Mutating a minibinder against an Actinoplanes STAS domain-containing protein

The surface covered by this binder was a largely helical patch on a STAS domain-containing protein from Actinoplanes, where leucine, valine and threonine side chains lay among an aspartate and several arginines. The 63-residue minibinder met it with its N-terminal loop, first helix and third helix. All structures and outcomes here were computed rather than measured, so every effect on binding is a prediction.

Target sequence: MYMTDPHYEIQRTRGRTGITVHLHLSGAFDRDAGRVLRTAMRDTFASGRRGLRVFVDVSAVESIGSECIDLLLVGYTRALRAGHGYEIVNAHGHIRQALALTGLCEPETLYAPDDWTGDLIGTPTPYSV

Starting binder: GISFAVKVQQLEKKSKTFEELREAVKKAHKEEFADMDDPELFEEELKAFLFYAKRLWDKYNGQ

Backbone model:
């Protein structure tokens, strides 16, 4: 259960509106995982193309430490400055709660307090109808 | 340890002006990341945290 190595995979899909990039993270992203996540971000943005849509999928992340939370925030600001879309997806449980403290995610699936920083980084739609 | 982003939130609450916040974030970042041996990465990450600080400032003190 413990000590799943951090890994990432990148899938790029060309559509009518541009390139979508899925960055899939898996395993434990603790203090020793910063190098892996920085490499993942570099590879995600490496194409030099404008107007990417980046989805950072954290569904398989087992744990996340403070350095990696910070690196996800850095990725957001890098994407915003470069004119890319950037969204953390599939965050649940303690992973979602950790990311919500910085505004990277909404704090709860059923309720989001008005005071959280949801407008700071793209706010997801609260439902899929 | 807490994330640096949370430290920026704490600094925002203590600061009376954005300039005070900006200088506090720069100082705290240098102290925490002095060991980073990639100066371009150091500056890129600092820019990200300063951007975050400005958005927090505008949200809680702005307009």
């Amino acid at each position: 259960m413990y000590m799943t190595d951090p890994h990432y995979e990148i899938q790029r899909t060309r559509g009518r509106t541009g390139i979508t990039v899925h960055l899939h993270l898996s395993g434990a992203f603790d203090r020793d995982a910063g190098r892996v996540l920085r490499t993942a971000m570099r590879d995600t943005f490496a194409s030099g193309r404008r107007g990417l849509r980046v989805f950072v999928d954290v569904s398989a992340v087992e744990s996340i430490g403070s350095e990696c939370i910070d690196l996800l925030l850095v990725g957001y600001t890098r994407a915003l400055r470069a004119g890319h879309g950037y969204e953390i997806v599939n965050a649940h449980g303690h992973i979602r709660q950790a990311l919500a403290l910085t505004g990277l995610c909404e704090p709860e699936t059923l309720y989001a307090p008005d005071d959280w920083t949801g407008d700071l980084i793209g706010t997801p739609t609260p439902y899929s109808v | 340890g807490i994330s640096f982003a949370v430290k920026v939130q704490q600094l925002e609450k203590k600061s009376k002006t954005f300039e005070e916040l900006r200088e506090a974030v720069k100082k705290a970042h240098k102290e925490e990341f002095a060991d980073m041996d990639d100066p371009e990465l150091f500056e890129e990450e600092l820019k990200a945290f300063l951007f975050y600080a400005k958005r927090l400032w505008d949200k809680y003190n702005g307009q």

Each trial mutated the reference, meaning the best binder so far, and was compared with it.

Trial 1. Gly1Ser, Gln9Ser and Glu45Trp together were predicted to be severely damaging. In the binder's first helix, Ser9 lost the glutamine's hydrogen bond to the backbone of target Leu101. In its third, Trp45 lay against target Asp70, Leu71 and Val74 but gave up the salt bridge to target Arg38, which also lost contact with binder Leu41. Position 1 still only grazed the target. The lost polar links probably mattered, though their costs could not be separated.

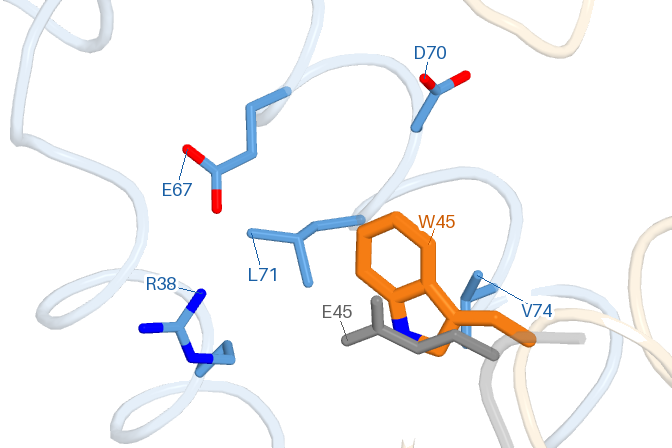
Glu45Trp beside target Arg38, Asp70, Leu71 and Val74, with the old side chain gray, the new one orange and target residues blue. The close-ups each come from a single predicted structure, whose polar contacts are dashed; the text goes by what most predictions agree on, which may be fewer bonds.

Trial 2. Phe49His, in the third helix, made the modelled interaction weaker. Phenylalanine had rested on target Asp70, Leu73 and Val74. Histidine hydrogen-bonded to that aspartate but left the leucine, and the backbone of binder Phe4 lost its own bond to the aspartate. A new polar contact apparently did not repay those losses.

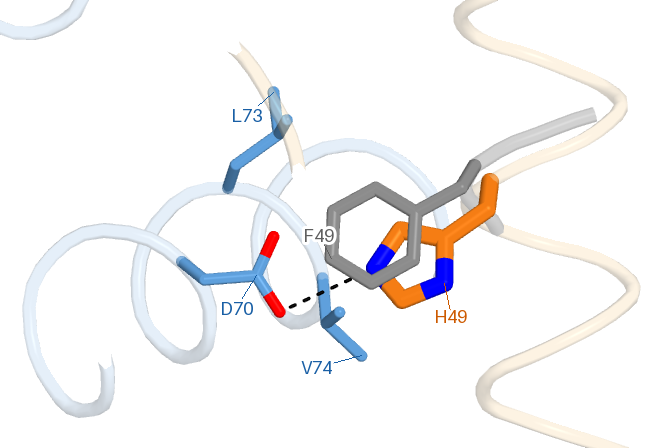
Phe49His with target Asp70, Leu73 and Val74.

Trial 3. Ala5Val, in the first helix, was disfavored by the calculation. Valine kept contact with target Thr102 and reached target Leu73, but lost the backbone hydrogen bond to target Asp70, which gained one from binder Ser3. Binder Tyr52 also lost its bond to the backbone of target Thr102. The branched side chain may have crowded this corner.

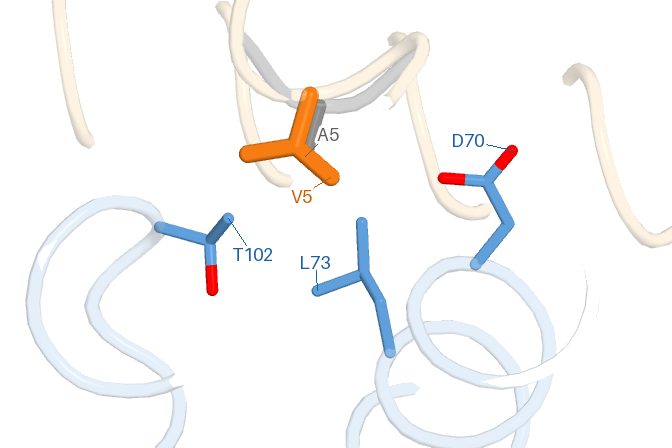
Ala5Val with target Asp70, Leu73 and Thr102.

Trial 4. Ser3Pro was predicted to be advantageous and entered the reference. Serine in this N-terminal loop had leaned on target Ser66, while proline also reached target Ile69. Its ring offers nonpolar surface and restricts the backbone, which plausibly steadied the approach to the first helix.

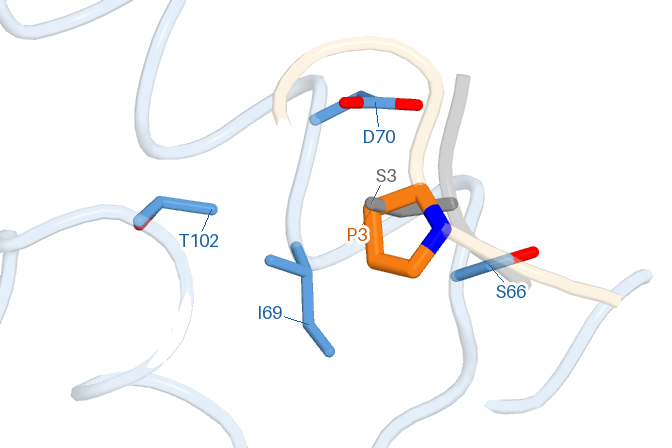
Ser3Pro near target Ser66, Ile69 and Asp70.

Trial 5. With Tyr52Phe, the design was predicted to bind worse. The third-helix ring stayed against target Leu73, but lost its contact with target Ile121 and, lacking a hydroxyl, its hydrogen bond to the backbone of target Thr102. The binder shifted, and its Glu44 met target Arg78. The hydroxyl seemed to help hold the helix in place.

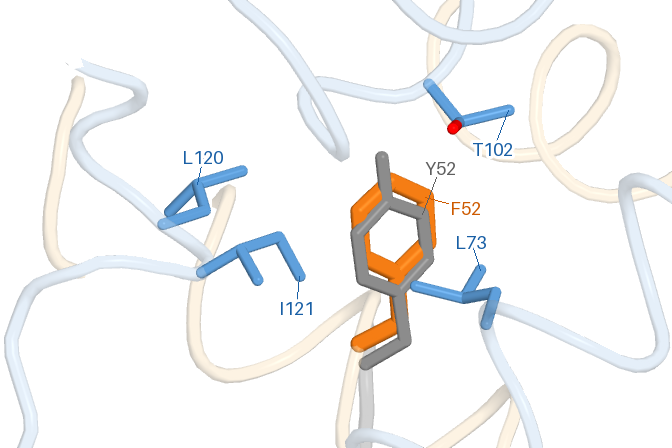
Tyr52Phe with target Leu73, Thr102 and Ile121.

Trial 6. The predicted effect of Gln9Tyr was strongly negative. The hydrogen bond to the backbone of target Leu101 disappeared, tyrosine found no lasting partner, and the binder moved. Serine had also missed this bond in trial 1, suggesting that it needed the reach and flexibility of glutamine.

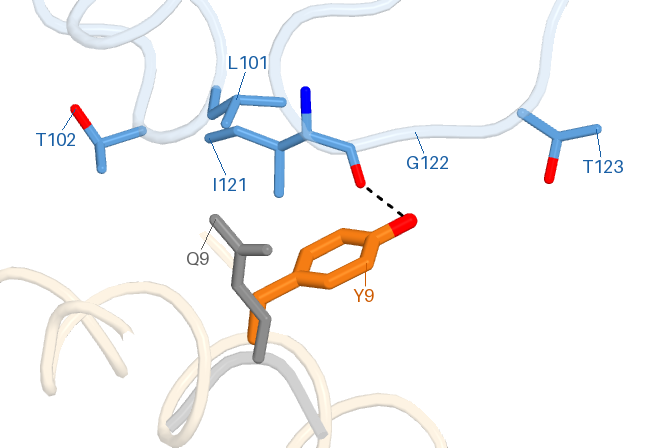
Gln9Tyr near target Leu101, Thr102 and Ile121.

Trial 7. Lys59Asn was predicted to be tolerated, with no clear gain, and was not kept. Near the end of the third helix, lysine had only skimmed target Asp119, Gly122 and Thr123, and asparagine brushed the last of these. There was presumably little to lose.

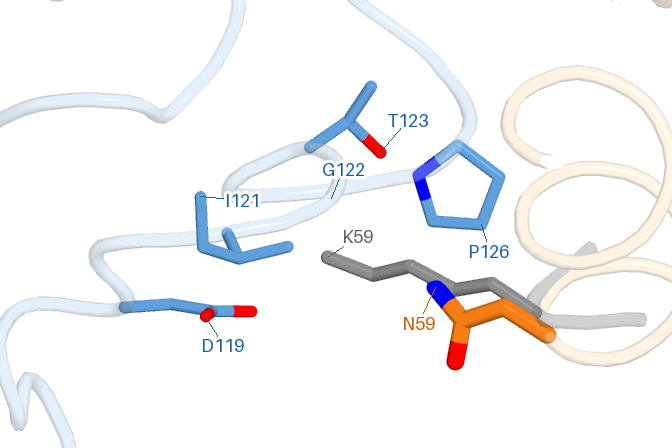
Lys59Asn near target Asp119, Gly122 and Thr123.

Trial 8. Tyr52Trp weakened the modelled interaction. The larger ring touched target Leu73, Tyr76 and Thr102, but left target Ile121 and made no hydrogen bond to the threonine's backbone. As with phenylalanine, aromatic surface alone appeared not to replace tyrosine's well-placed hydroxyl.

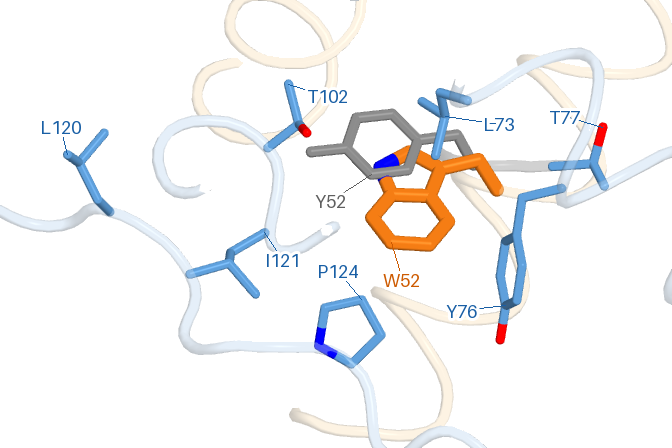
Tyr52Trp among target Leu73, Tyr76, Thr102 and Ile121.

Trial 9. Glu44Lys, in the third helix, was predicted to be damaging. In the reference, glutamate formed a salt bridge with target Arg81, whereas lysine made no persistent contact. Binder Lys47 also ceased to sit near that arginine, but any relief of repulsion seemingly fell short of the lost attraction.

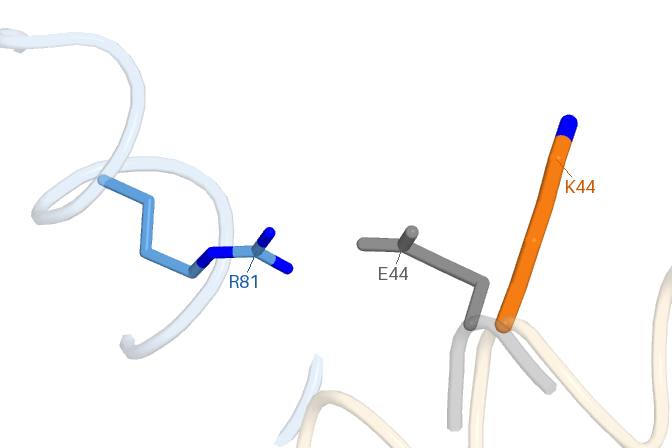
Glu44Lys with target Arg81.

Trial 10. The combination of Ile2Ser, Tyr52Thr and Leu56Phe was heavily disfavored by the calculation. The binder could not be placed reliably, so its new contacts were unknown. Its loop residue Ile2 had only grazed target Ser66, and its third-helix Leu56 had no stable target contact. Losing the tyrosine's ring and hydrogen bond was the likeliest cause, though this trial did not isolate it.

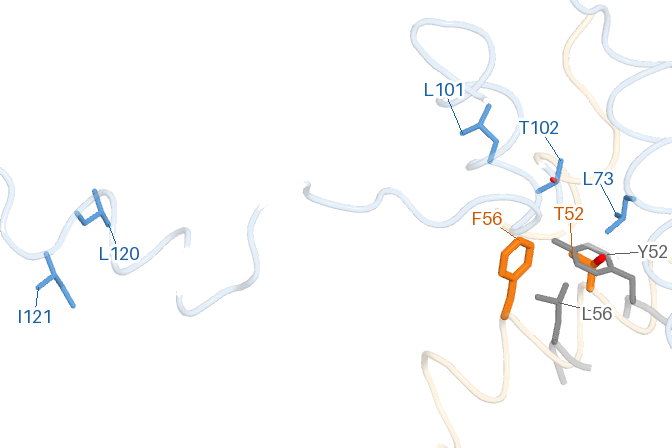
Tyr52Thr and Leu56Phe with target Leu73, Leu101, Thr102 and Ile121.

Trial 11. Glu44Thr had a negative predicted effect. Threonine touched target Arg78 in place of the salt bridge to target Arg81, and binder Phe51 lost its contact with the latter too. Since neutral and positive replacements both fared worse, the acidic charge probably mattered here.

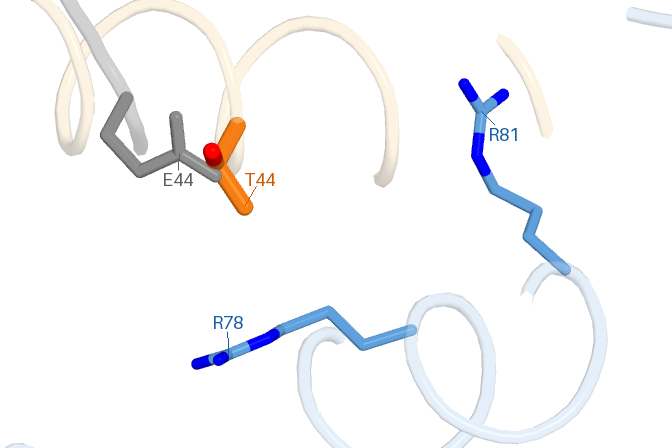
Glu44Thr with target Arg78 and Arg81.

Trial 12. With Gly1Leu, Pro3Asn and Arg55His, the modelled interaction became much weaker. Binder Asn3 kept the contacts with target Ser66 and Ile69 and added a hydrogen bond to target Asp70, while position 1 remained marginal. In the third helix, His55 lost the arginine's contact with target Leu80, and the binder shifted. That loss or the removal of proline's rigidity could have been responsible.

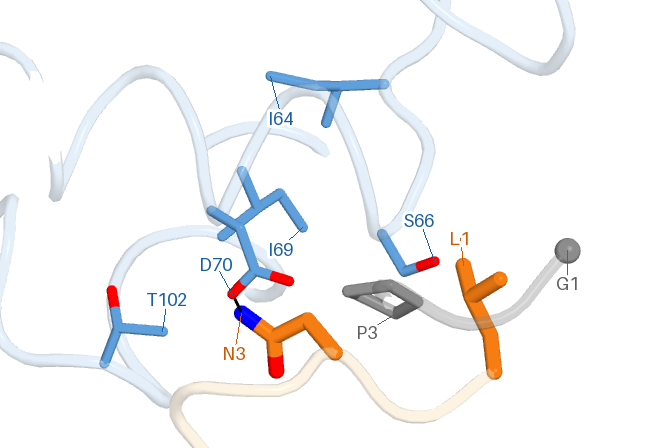
Pro3Asn and Gly1Leu near target Ser66, Ile69 and Asp70.

Trial 13. The design carrying Phe49Lys, Tyr52Phe and Lys59Leu was predicted to bind far worse. No trustworthy arrangement of the complex emerged. Tyr52Phe had already been unfavorable alone, and position 59 had been peripheral. Putting a charge where binder Phe49 had covered target Leu73 and Val74 plausibly added to the harm.

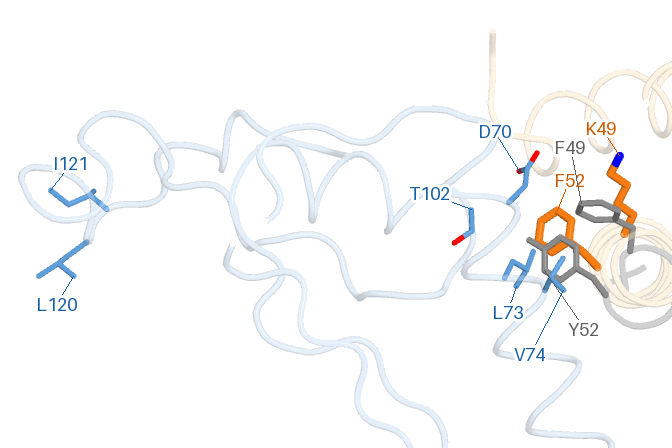
Tyr52Phe and Phe49Lys with target Asp70, Leu73, Val74 and Thr102.

Trial 14. Pro3Gln, Tyr52His and Lys59Asn were jointly predicted to be very damaging. The binder's position was again too uncertain for contacts to be read. Lys59Asn had been neutral alone, so suspicion fell on losing proline's fit against target Ser66 and Ile69, tyrosine's bond to target Thr102, or both.

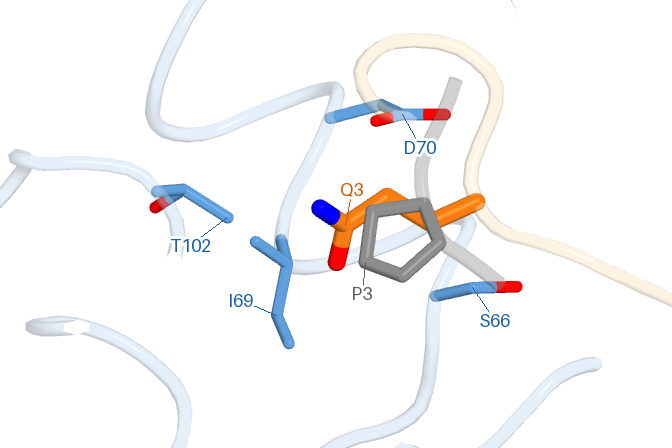
Pro3Gln near target Ser66, Ile69 and Asp70.

Trial 15. Leu41Ile was favored by the calculation and joined Ser3Pro in the reference. Both side chains lay against target Arg38 from the third helix, although the binder settled differently after the mutation. Isoleucine branches closer to the backbone, but the contacts did not explain the gain.

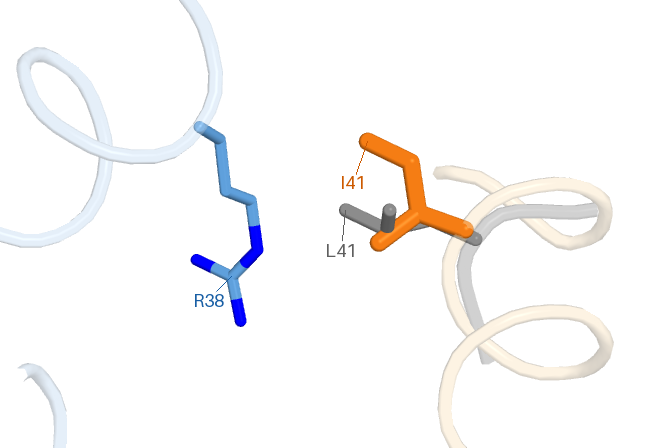
Leu41Ile with target Arg38.

Trial 16. His29Ala left predicted binding essentially unchanged and was not carried forward. Neither side chain at this second-helix position engaged the target steadily, which fitted the neutral result.

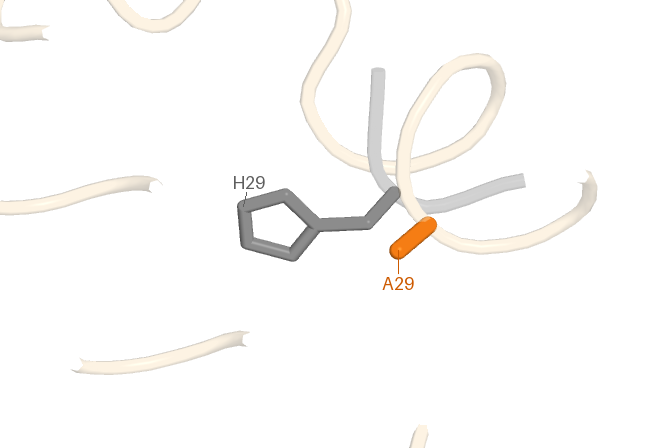
His29Ala, with no target residue near enough to be drawn.

Trial 17. Gly1Gln, Ser15Phe and Ala48Gly together made the modelled interaction stronger, and all were kept. In the binder's loops, Gln1 still just brushed target Ser66, and Phe15, like serine, had no lasting target contact. In its third helix, Ala48 had sat on target Val74 and Thr77, whereas glycine only skimmed target Thr77 and Arg81. Binder Lys47 gained packing against that arginine. The contacts gave no clear reason for the improvement, and no single mutation could be credited.

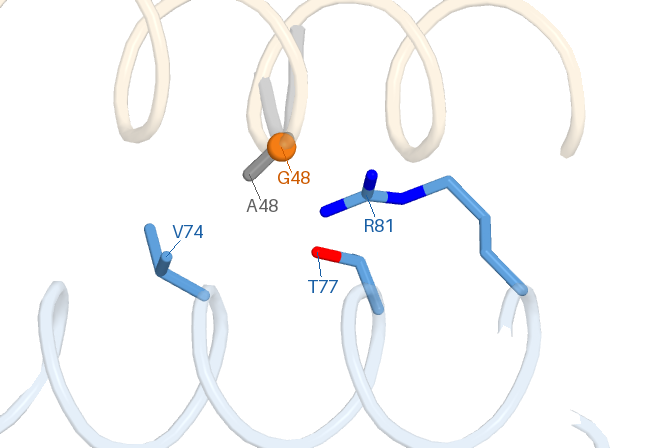
Ala48Gly with target Val74, Thr77 and Arg81.

The best design came from trial 17 and carried Gly1Gln, Ser3Pro, Ser15Phe, Leu41Ile and Ala48Gly. It was predicted to bind far better than the starting binder, with a confidently modelled interface.

Final binder: QIPFAVKVQQLEKKFKTFEELREAVKKAHKEEFADMDDPEIFEEELKGFLFYAKRLWDKYNGQ

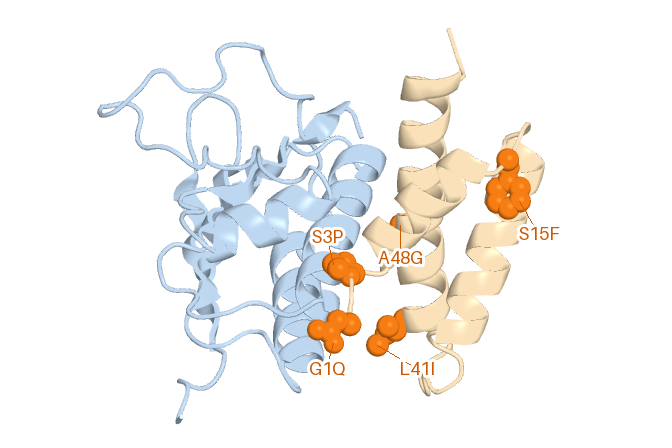
The whole final complex, with the target pale blue, the binder pale orange and side chains that differ from the start as orange spheres.

Against this target, the predictions favored well-placed polar links around a nonpolar patch. Near the binder's N-terminus, that meant proline at position 3 against target Ser66 and Ile69, a small alanine at 5, and backbone hydrogen bonds from positions 4 and 5 to target Asp70. Binder Gln9 and Tyr52 supplied bonds to the backbone of target Leu101 and Thr102, respectively. Along the third helix, the calculations preferred phenylalanine at 49 over target Val74, glutamate at 44 facing target Arg81, and isoleucine at 41 beside target Arg38. Binder Glu45 and Arg55 also kept their partners, target Arg38 and Leu80, though each was tested only alongside other mutations.

The predictions argued against adding bulk at binder position 5, putting a polar residue at 49, removing the acid at 44, or replacing Gln9 or Tyr52. Extra contact area or a new hydrogen bond did not help in the models when an existing polar link was lost with it.